Mutational analysis of a minibinder designed against a flavodoxin-like protein

The target was a flavodoxin-like domain-containing protein from Actinomycetes.

Target sequence: MRTVIVYESMFGNTEHVARAVAAGFESAGSVTAVLDVAAAGPGVLADCDVLVVGGPTHGFSMSRRSTRDSAVQQGAAPAHAPTGLREWLDGLDAAGKPHVAAAVFDTRIDKVRHLPGSAARRAVKRLRRRGLVMLDHPTSFYVTDLKGPLADGETERAHAWGRRLAEMAGATPSGVTS

Starting binder sequence: SEERERLVRKTKEALRRAKETGNYEVFYKPMEELIEETDDSEEDYKTRLYLMIEFLTAMGIDVSEYKEELRGVLE

Folding the sequences together gives this model.
């Protein structure tokens, strides 16, 4: 099983979650790649069985150029400002990839965990419009403050989620041309 | 658009009622609908952020980080 995880991260927290999810996939025997949105080229779905995407929640949705510029003013690297998960998903071509299963996560500030607005929920809609089938509900991982760190137990929860996703994807094989 | 402006008015009304009654759950569905309808608009992002800051303030949640984000968008 080949898994690609594509993430946006401004302060490192979403990257930390992405790598924990990847470790979960690897613990279940997946060959897994972890790519920043800036490095995830148009060919990422070639030989891909599972696509996982993740990003921070900014202003209750996926980030925008304006919110990434604001994050740069607060210490994030300027290289992250031009492209986020929104832009990457808008350019994603999933035509001819009916067997790629997908999953989505985001990071959110814990104190607002019960409120509307989730980058993962917005990302799911974009993936569904491209015909991808979701393995699980969009899943949030919580940070204690804007810049982090992750709340206690979230690394372990991300790893467990990645392992569960790998088991779900492995349990429902395509029967094409066998 | 007229649908966007209708959702803004509906969400503002829901926020006012939430503040008056203490029932903040009435804000959730209108706000989600507004986010969905306006998610592709930079101009509407400011409106959503302002509404959410007002809502969080009414709930007694610290909004310092969101106010910094709004300032950056306005400048």

All structures and effects on binding described here were predicted by computation, and none was measured in the laboratory.

The first design changed binder isoleucine 35 to arginine, glutamate 36 to aspartate and phenylalanine 55 to histidine, and was predicted to impair binding severely. In the starting binder, Ile35 had rested against target Arg122, Glu36 had grazed Arg122 and Lys125, and Phe55 had covered Leu115. The mutant could not be placed reliably on the target. An arginine facing basic residues and a polar ring facing leucine were both plausible liabilities. The starting binder remained the parent.

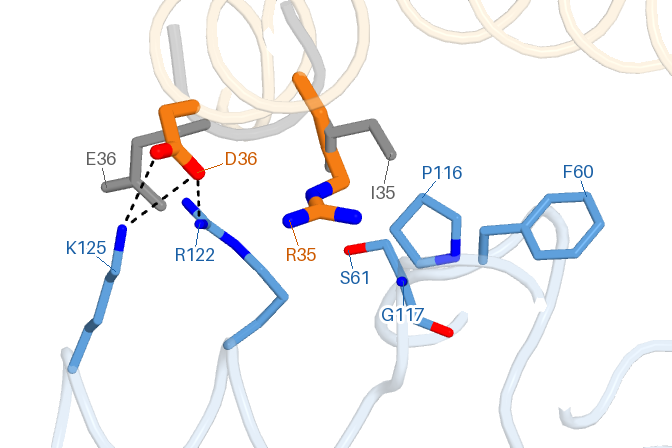
Isoleucine 35 to arginine and glutamate 36 to aspartate near target Pro116, Arg122 and Lys125, with old side chains in gray, new ones in orange and target residues in blue. Only one of the repeated predictions is pictured each time, with dashes for its possible hydrogen bonds; the description keeps to bonds found in a majority of the models.

Mutating tyrosine 45 to aspartate left predicted binding essentially unchanged. The ring had lain against target Gly59, Arg64 and Thr67, whereas the carboxylate formed salt bridges with Arg64 and Arg86. Binder Glu42 meanwhile lost its own bridge to Arg64, so gains and losses may have cancelled. The mutation was not kept.

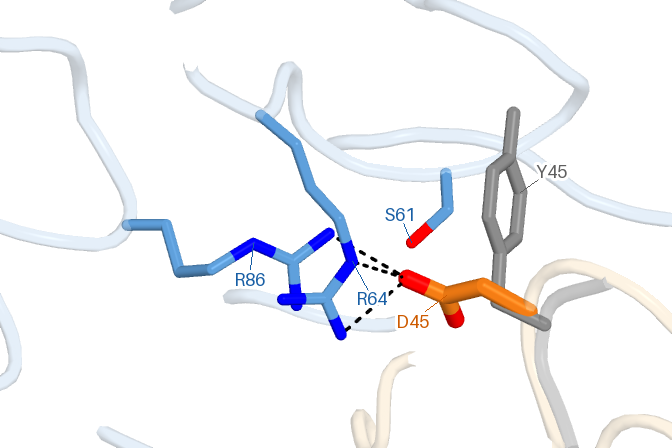
Tyrosine 45 to aspartate beside target Arg64 and Arg86, with the parent overlaid on the new pose.

The combination of tyrosine 28 to phenylalanine, tyrosine 45 to glutamine and tyrosine 66 to phenylalanine also made little difference to the modelled interface. Phe28 retained target Leu115 but lost Pro116. Gln45 replaced ring packing with hydrogen bonds to target Arg64 and the His58 backbone, and Phe66 moved from target Phe60 to Ile109, Lys111 and Val112. The three tyrosines thus appeared replaceable, but the parent was retained.

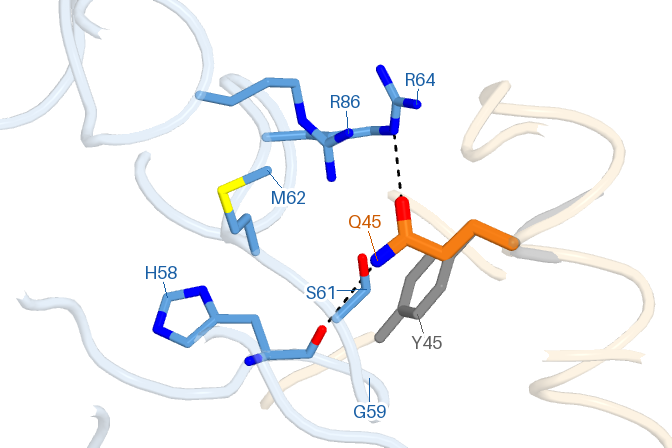
Tyrosine 45 to glutamine near target His58 and Arg64, with the parent overlaid on the new pose.

With tyrosine 24 to lysine, arginine 48 to phenylalanine and methionine 52 to leucine, predicted binding again held steady. Phe48 removed a positive charge near target Arg64 and met Phe60, while Leu52 kept the methionine's contact with Phe60 and added Leu115. Neither residue at position 24 engaged the target consistently. Lost hydrogen bonds from binder Glu32 and Asp39 may have offset the extra packing, and the set was dropped.

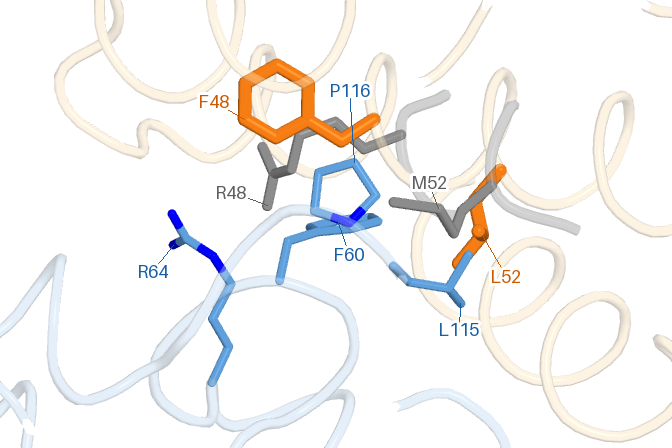
Methionine 52 to leucine and arginine 48 to phenylalanine near target Phe60, Arg64 and Leu115.

Changing glutamate 65 to asparagine had no appreciable effect on predicted binding. The amide preserved contact with target Leu146 and removed a negative charge near Asp145, which suggested that this repulsion had cost little. The parent stayed as it was.

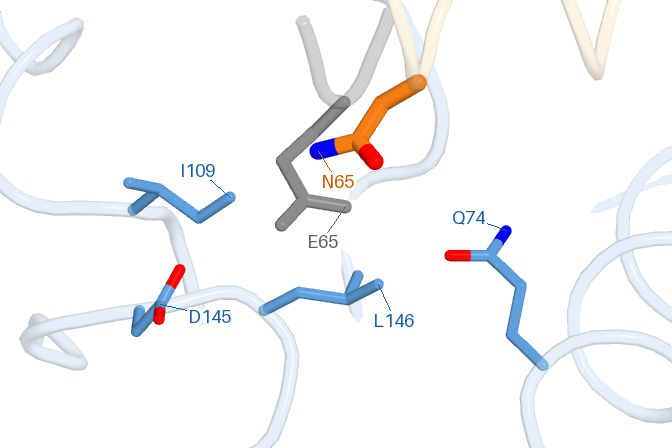
Glutamate 65 to asparagine beside target Asp145 and Leu146.

When glutamate 69 was mutated to phenylalanine, the modelled interface improved. The glutamate had touched only target Thr67. The ring reached His58, Thr67, Ser70, Ala71 and Leu146, and its backbone hydrogen-bonded to Ser70. Binder Tyr45 also gained a hydrogen bond to the target His58 backbone, while Leu49 and Leu56 met target Gly59 and Val112. A large nonpolar group probably filled this largely uncharged site better than a carboxylate. This design became the parent.

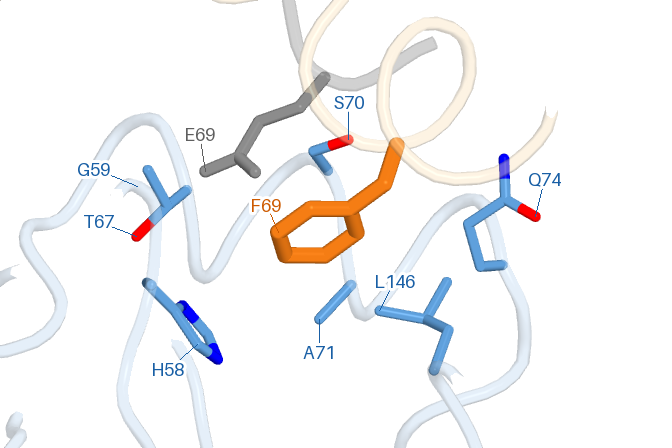
Glutamate 69 to phenylalanine among target His58, Thr67, Ser70, Ala71 and Leu146.

Tyrosine 66 to lysine was predicted to diminish binding. In the new parent, the tyrosine had hydrogen-bonded to the target Gly59 backbone and lain against Phe60 and Ile109. The lysine merely brushed target Lys111, and the binder shifted, losing contacts made by its Tyr28, Tyr45 and Leu49. Placing like charges together, with nothing to replace the ring's contacts, was a likely cause. The mutation was discarded.

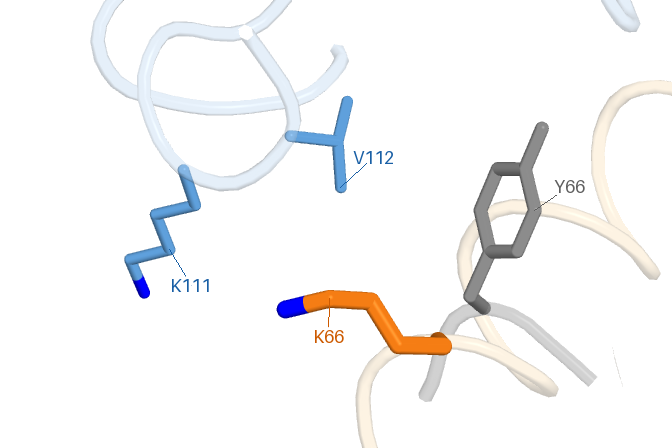
Tyrosine 66 to lysine near target Lys111 and Val112, with the parent overlaid on the new pose.

Tyrosine 66 to glutamate was predicted to boost binding. It too gave up target Gly59 and Phe60, but it kept Ile109 and formed a salt bridge with Lys111. The contrast with lysine suggested that the ring was dispensable when its replacement complemented the nearby positive charge. Glu66 was carried forward alongside Phe69.

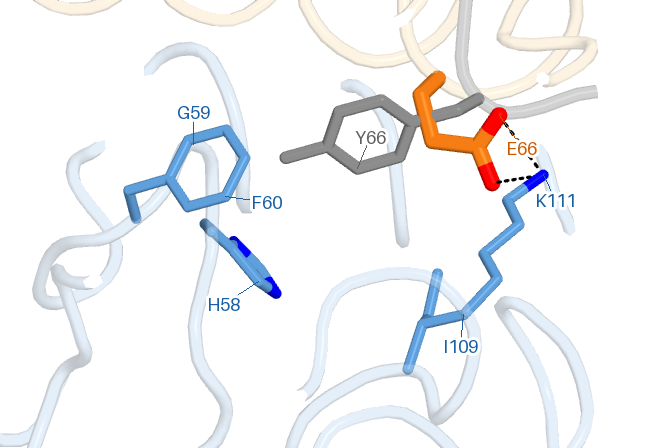
Tyrosine 66 to glutamate near target Phe60, Ile109 and Lys111.

On mutation of aspartate 62 to tryptophan, the modelled interface deteriorated. This loop position kept its backbone hydrogen bond to target Lys111, and the indole added no contact. Elsewhere, binder Asp40 lost hydrogen bonds to target Ser61 and Arg64, while Asp39 gained contacts with Ser61, Arg86 and Arg122. Removing an acid near Lys111 may have mattered, although the local contacts did not explain the decline. Asp62 was retained.

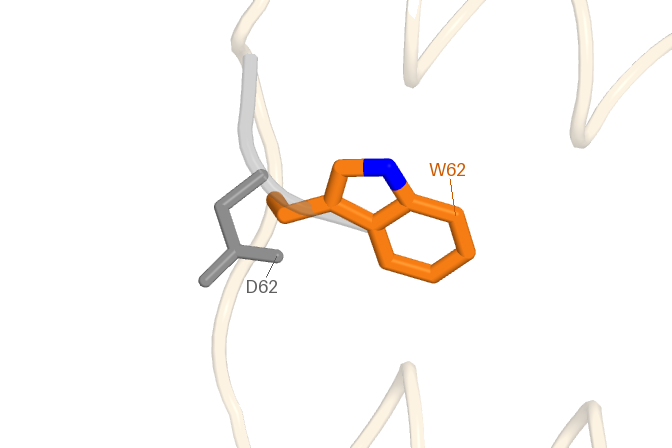
Aspartate 62 to tryptophan, with no target residue near enough to be drawn.

A design combining glutamate 32 to alanine, isoleucine 35 to arginine and tyrosine 45 to histidine was predicted to diminish binding sharply. Ala32 still touched target Pro116 but lost the salt bridge to Arg121, and Arg35, despite broader packing than the isoleucine, brought a positive charge close to that same arginine. His45 kept the hydrogen bond to the target His58 backbone and added one to Met62, while binder Met52 and Leu56 left target Leu115. The charge changes were plausible causes, but none was isolated, and all three mutations were rejected.

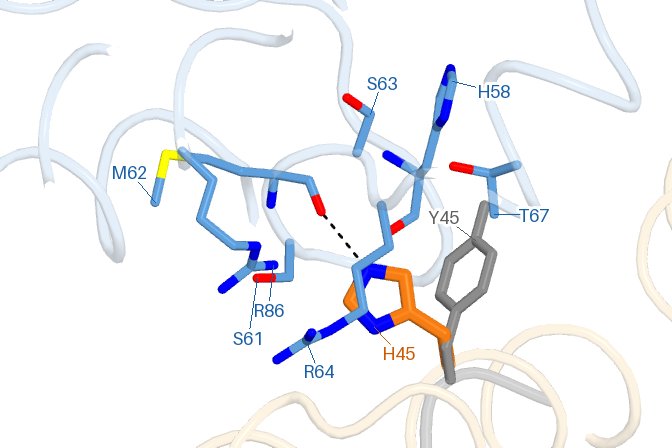
Tyrosine 45 to histidine near target His58, Met62 and Arg64, with the parent overlaid on the new pose.

Together, tyrosine 45 to serine, arginine 48 to tyrosine and phenylalanine 55 to tryptophan were predicted to impair binding. Ser45 hydrogen-bonded to target Arg64 but lost the tyrosine's hold on His58 and Gly59. Tyr48 removed a positive charge near target Arg122 yet only skimmed Gly59, Phe60 and Ser61, and Trp55 simply maintained contact with Leu115. The added bulk apparently did not make up for what was lost, and the parent stood.

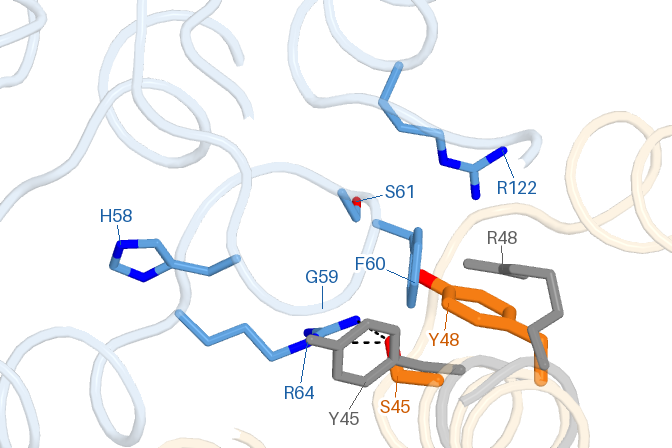
Tyrosine 45 to serine and arginine 48 to tyrosine near target His58, Phe60, Arg64 and Arg122.

The next design introduced glutamate 36 to aspartate, glutamate 65 to glycine and glycine 72 to alanine, and was predicted to improve binding. Asp36 preserved the salt bridge to target Arg121 and added a backbone hydrogen bond to Lys125. Ala72 settled against target Ser66, which the glycine had scarcely reached; alanine also generally favors helix formation. Position 65 made no lasting contact before or after. Binder Asp62 gained a salt bridge to target Lys111, and Glu68 a hydrogen bond to Ser70, which Phe69 released. Credit could not be divided among the mutations, and all three entered the parent.

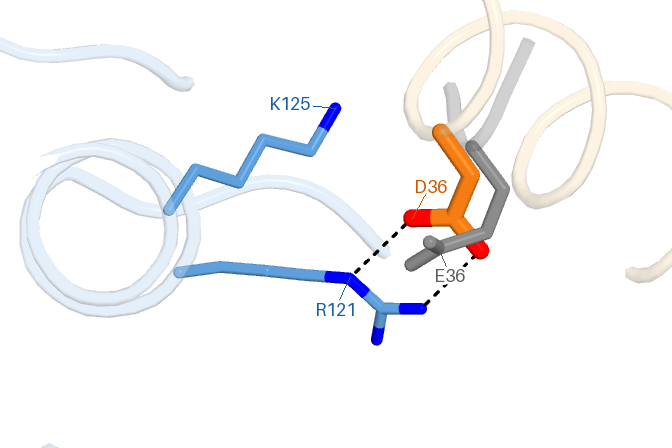
Glutamate 36 to aspartate beside target Arg121 and Lys125.

The mutations methionine 31 to isoleucine, methionine 52 to phenylalanine and glutamate 75 to lysine made the modelled interface deteriorate markedly. Ile31 kept target Pro116 and added Phe60, but Phe52 exchanged Leu115 and Pro116 for Gly59, retaining only Phe60. Position 75 had no stable partner in either form. The binder shifted, and its Ile35 lost target Pro116 and Arg122. Branched or rigid side chains may have fitted here less well than flexible methionines. None was kept.

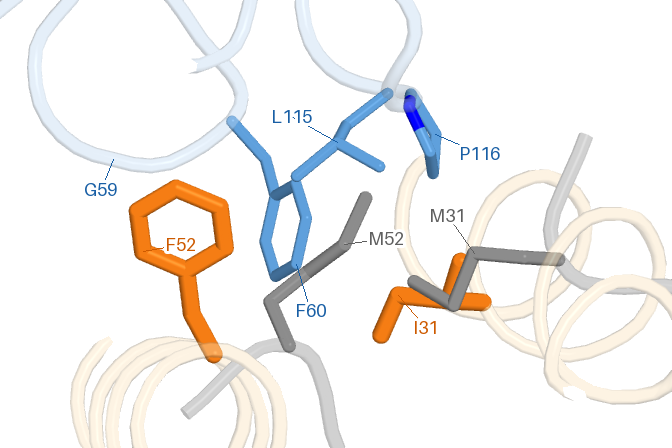
Methionine 52 to phenylalanine and methionine 31 to isoleucine near target Phe60, Leu115 and Pro116.

Combining glutamate 3 to lysine, methionine 31 to isoleucine and tyrosine 45 to histidine was likewise predicted to impair binding greatly. Position 3 stayed clear of the target, and Ile31 touched Pro116 as the methionine had. His45 bonded to the target His58 and Met62 backbones but lost Gly59 and Ser61, while binder Met52 lost Leu115. Ile31 and His45 had each now appeared in two much poorer designs, though never alone. The parent was unchanged.

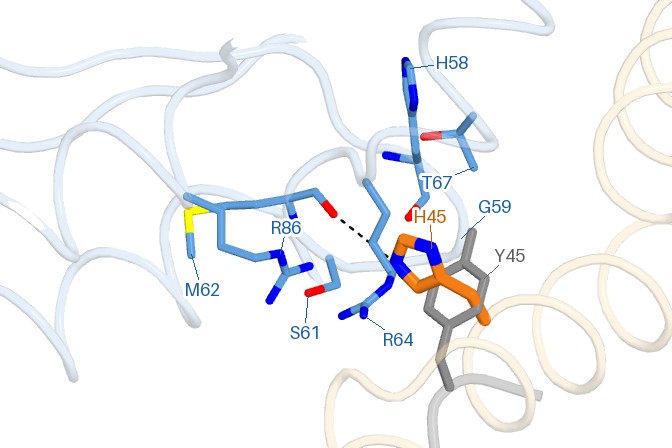
Tyrosine 45 to histidine near target His58, Gly59, Ser61, Met62 and Arg64.

For tyrosine 24 to serine, the modelled interface deteriorated substantially. Neither side chain made persistent contact with the target, yet the binder moved, and its Ile35 left target Pro116 and Arg122 for Phe60. Direct contacts offered no explanation. Since lysine had been tolerated here in an earlier combination, a long side chain may have helped to support the binder's own structure. Tyr24 was retained.

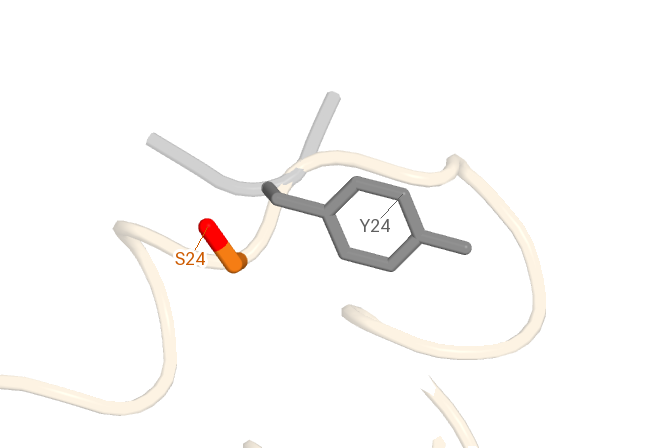
Tyrosine 24 to serine, with no target residue within drawing range.

Changing aspartate 36 to asparagine, glutamate 68 to aspartate and phenylalanine 69 to leucine was predicted to diminish binding considerably. Asn36 reduced the salt bridge with target Arg121 to a hydrogen bond and lost the backbone bond to Lys125. The shorter Asp68 no longer hydrogen-bonded to target Ser70. Leu69 lost target Thr67 but kept His58 and reached Ser70, Ala71 and Leu146. Weakened polar pairing, including loss of the bridge from binder Asp62 to target Lys111, may have outweighed that packing. The set was not adopted.

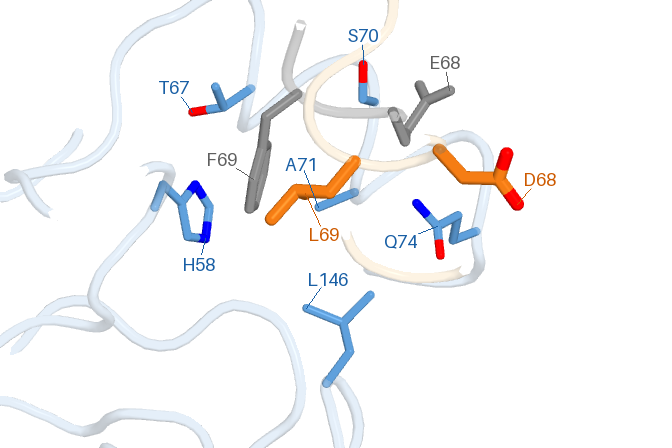
Phenylalanine 69 to leucine and glutamate 68 to aspartate near target His58, Thr67 and Ser70, with the parent overlaid on the new pose.

The best design overall carried Asp36, Gly65, Glu66, Phe69 and Ala72. Its interface was modelled with confidence, and it was predicted to bind far better than the starting binder.

Final binder sequence: SEERERLVRKTKEALRRAKETGNYEVFYKPMEELIDETDDSEEDYKTRLYLMIEFLTAMGIDVSGEKEFLRAVLE

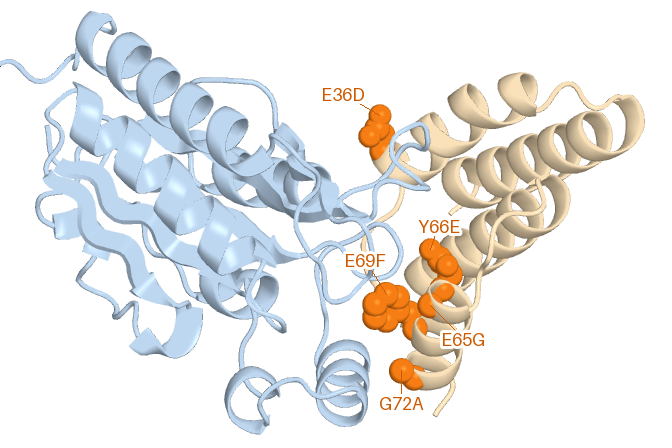
The final complex, with the target in pale blue, the binder in pale orange and side chains that differ from the start as orange spheres.

The predictions favored a binder with a nonpolar center and acidic flanks. Binder Tyr28, Met31, Ile35, Leu49, Met52, Phe55 and Leu56 covered the patch formed by target Phe60, Val112, Leu115 and Pro116. Around it, binder Glu32 and Asp36 paired with target Arg121, Asp40 with Arg86 and Arg122, and Asp62 and Glu66 with Lys111. The clearest single gains came from that acid at position 66 and from a large nonpolar ring at position 69, against target His58 and Thr67. Binder Glu68 and Ala72 extended the contact to target Ser70 and Ser66, while Tyr45 lay along the target's His58 to Arg64 loop, where aspartate and glutamine had also been tolerated in the starting binder.

The predictions disfavored lysine at binder position 66, tryptophan at 62 and serine at 24, the last despite its lack of steady target contact. With less certainty, because they were examined only in combinations, they also argued against arginine at 35, loss of the acid at 32 or 36, isoleucine at 31, phenylalanine at 52, and histidine or serine at 45.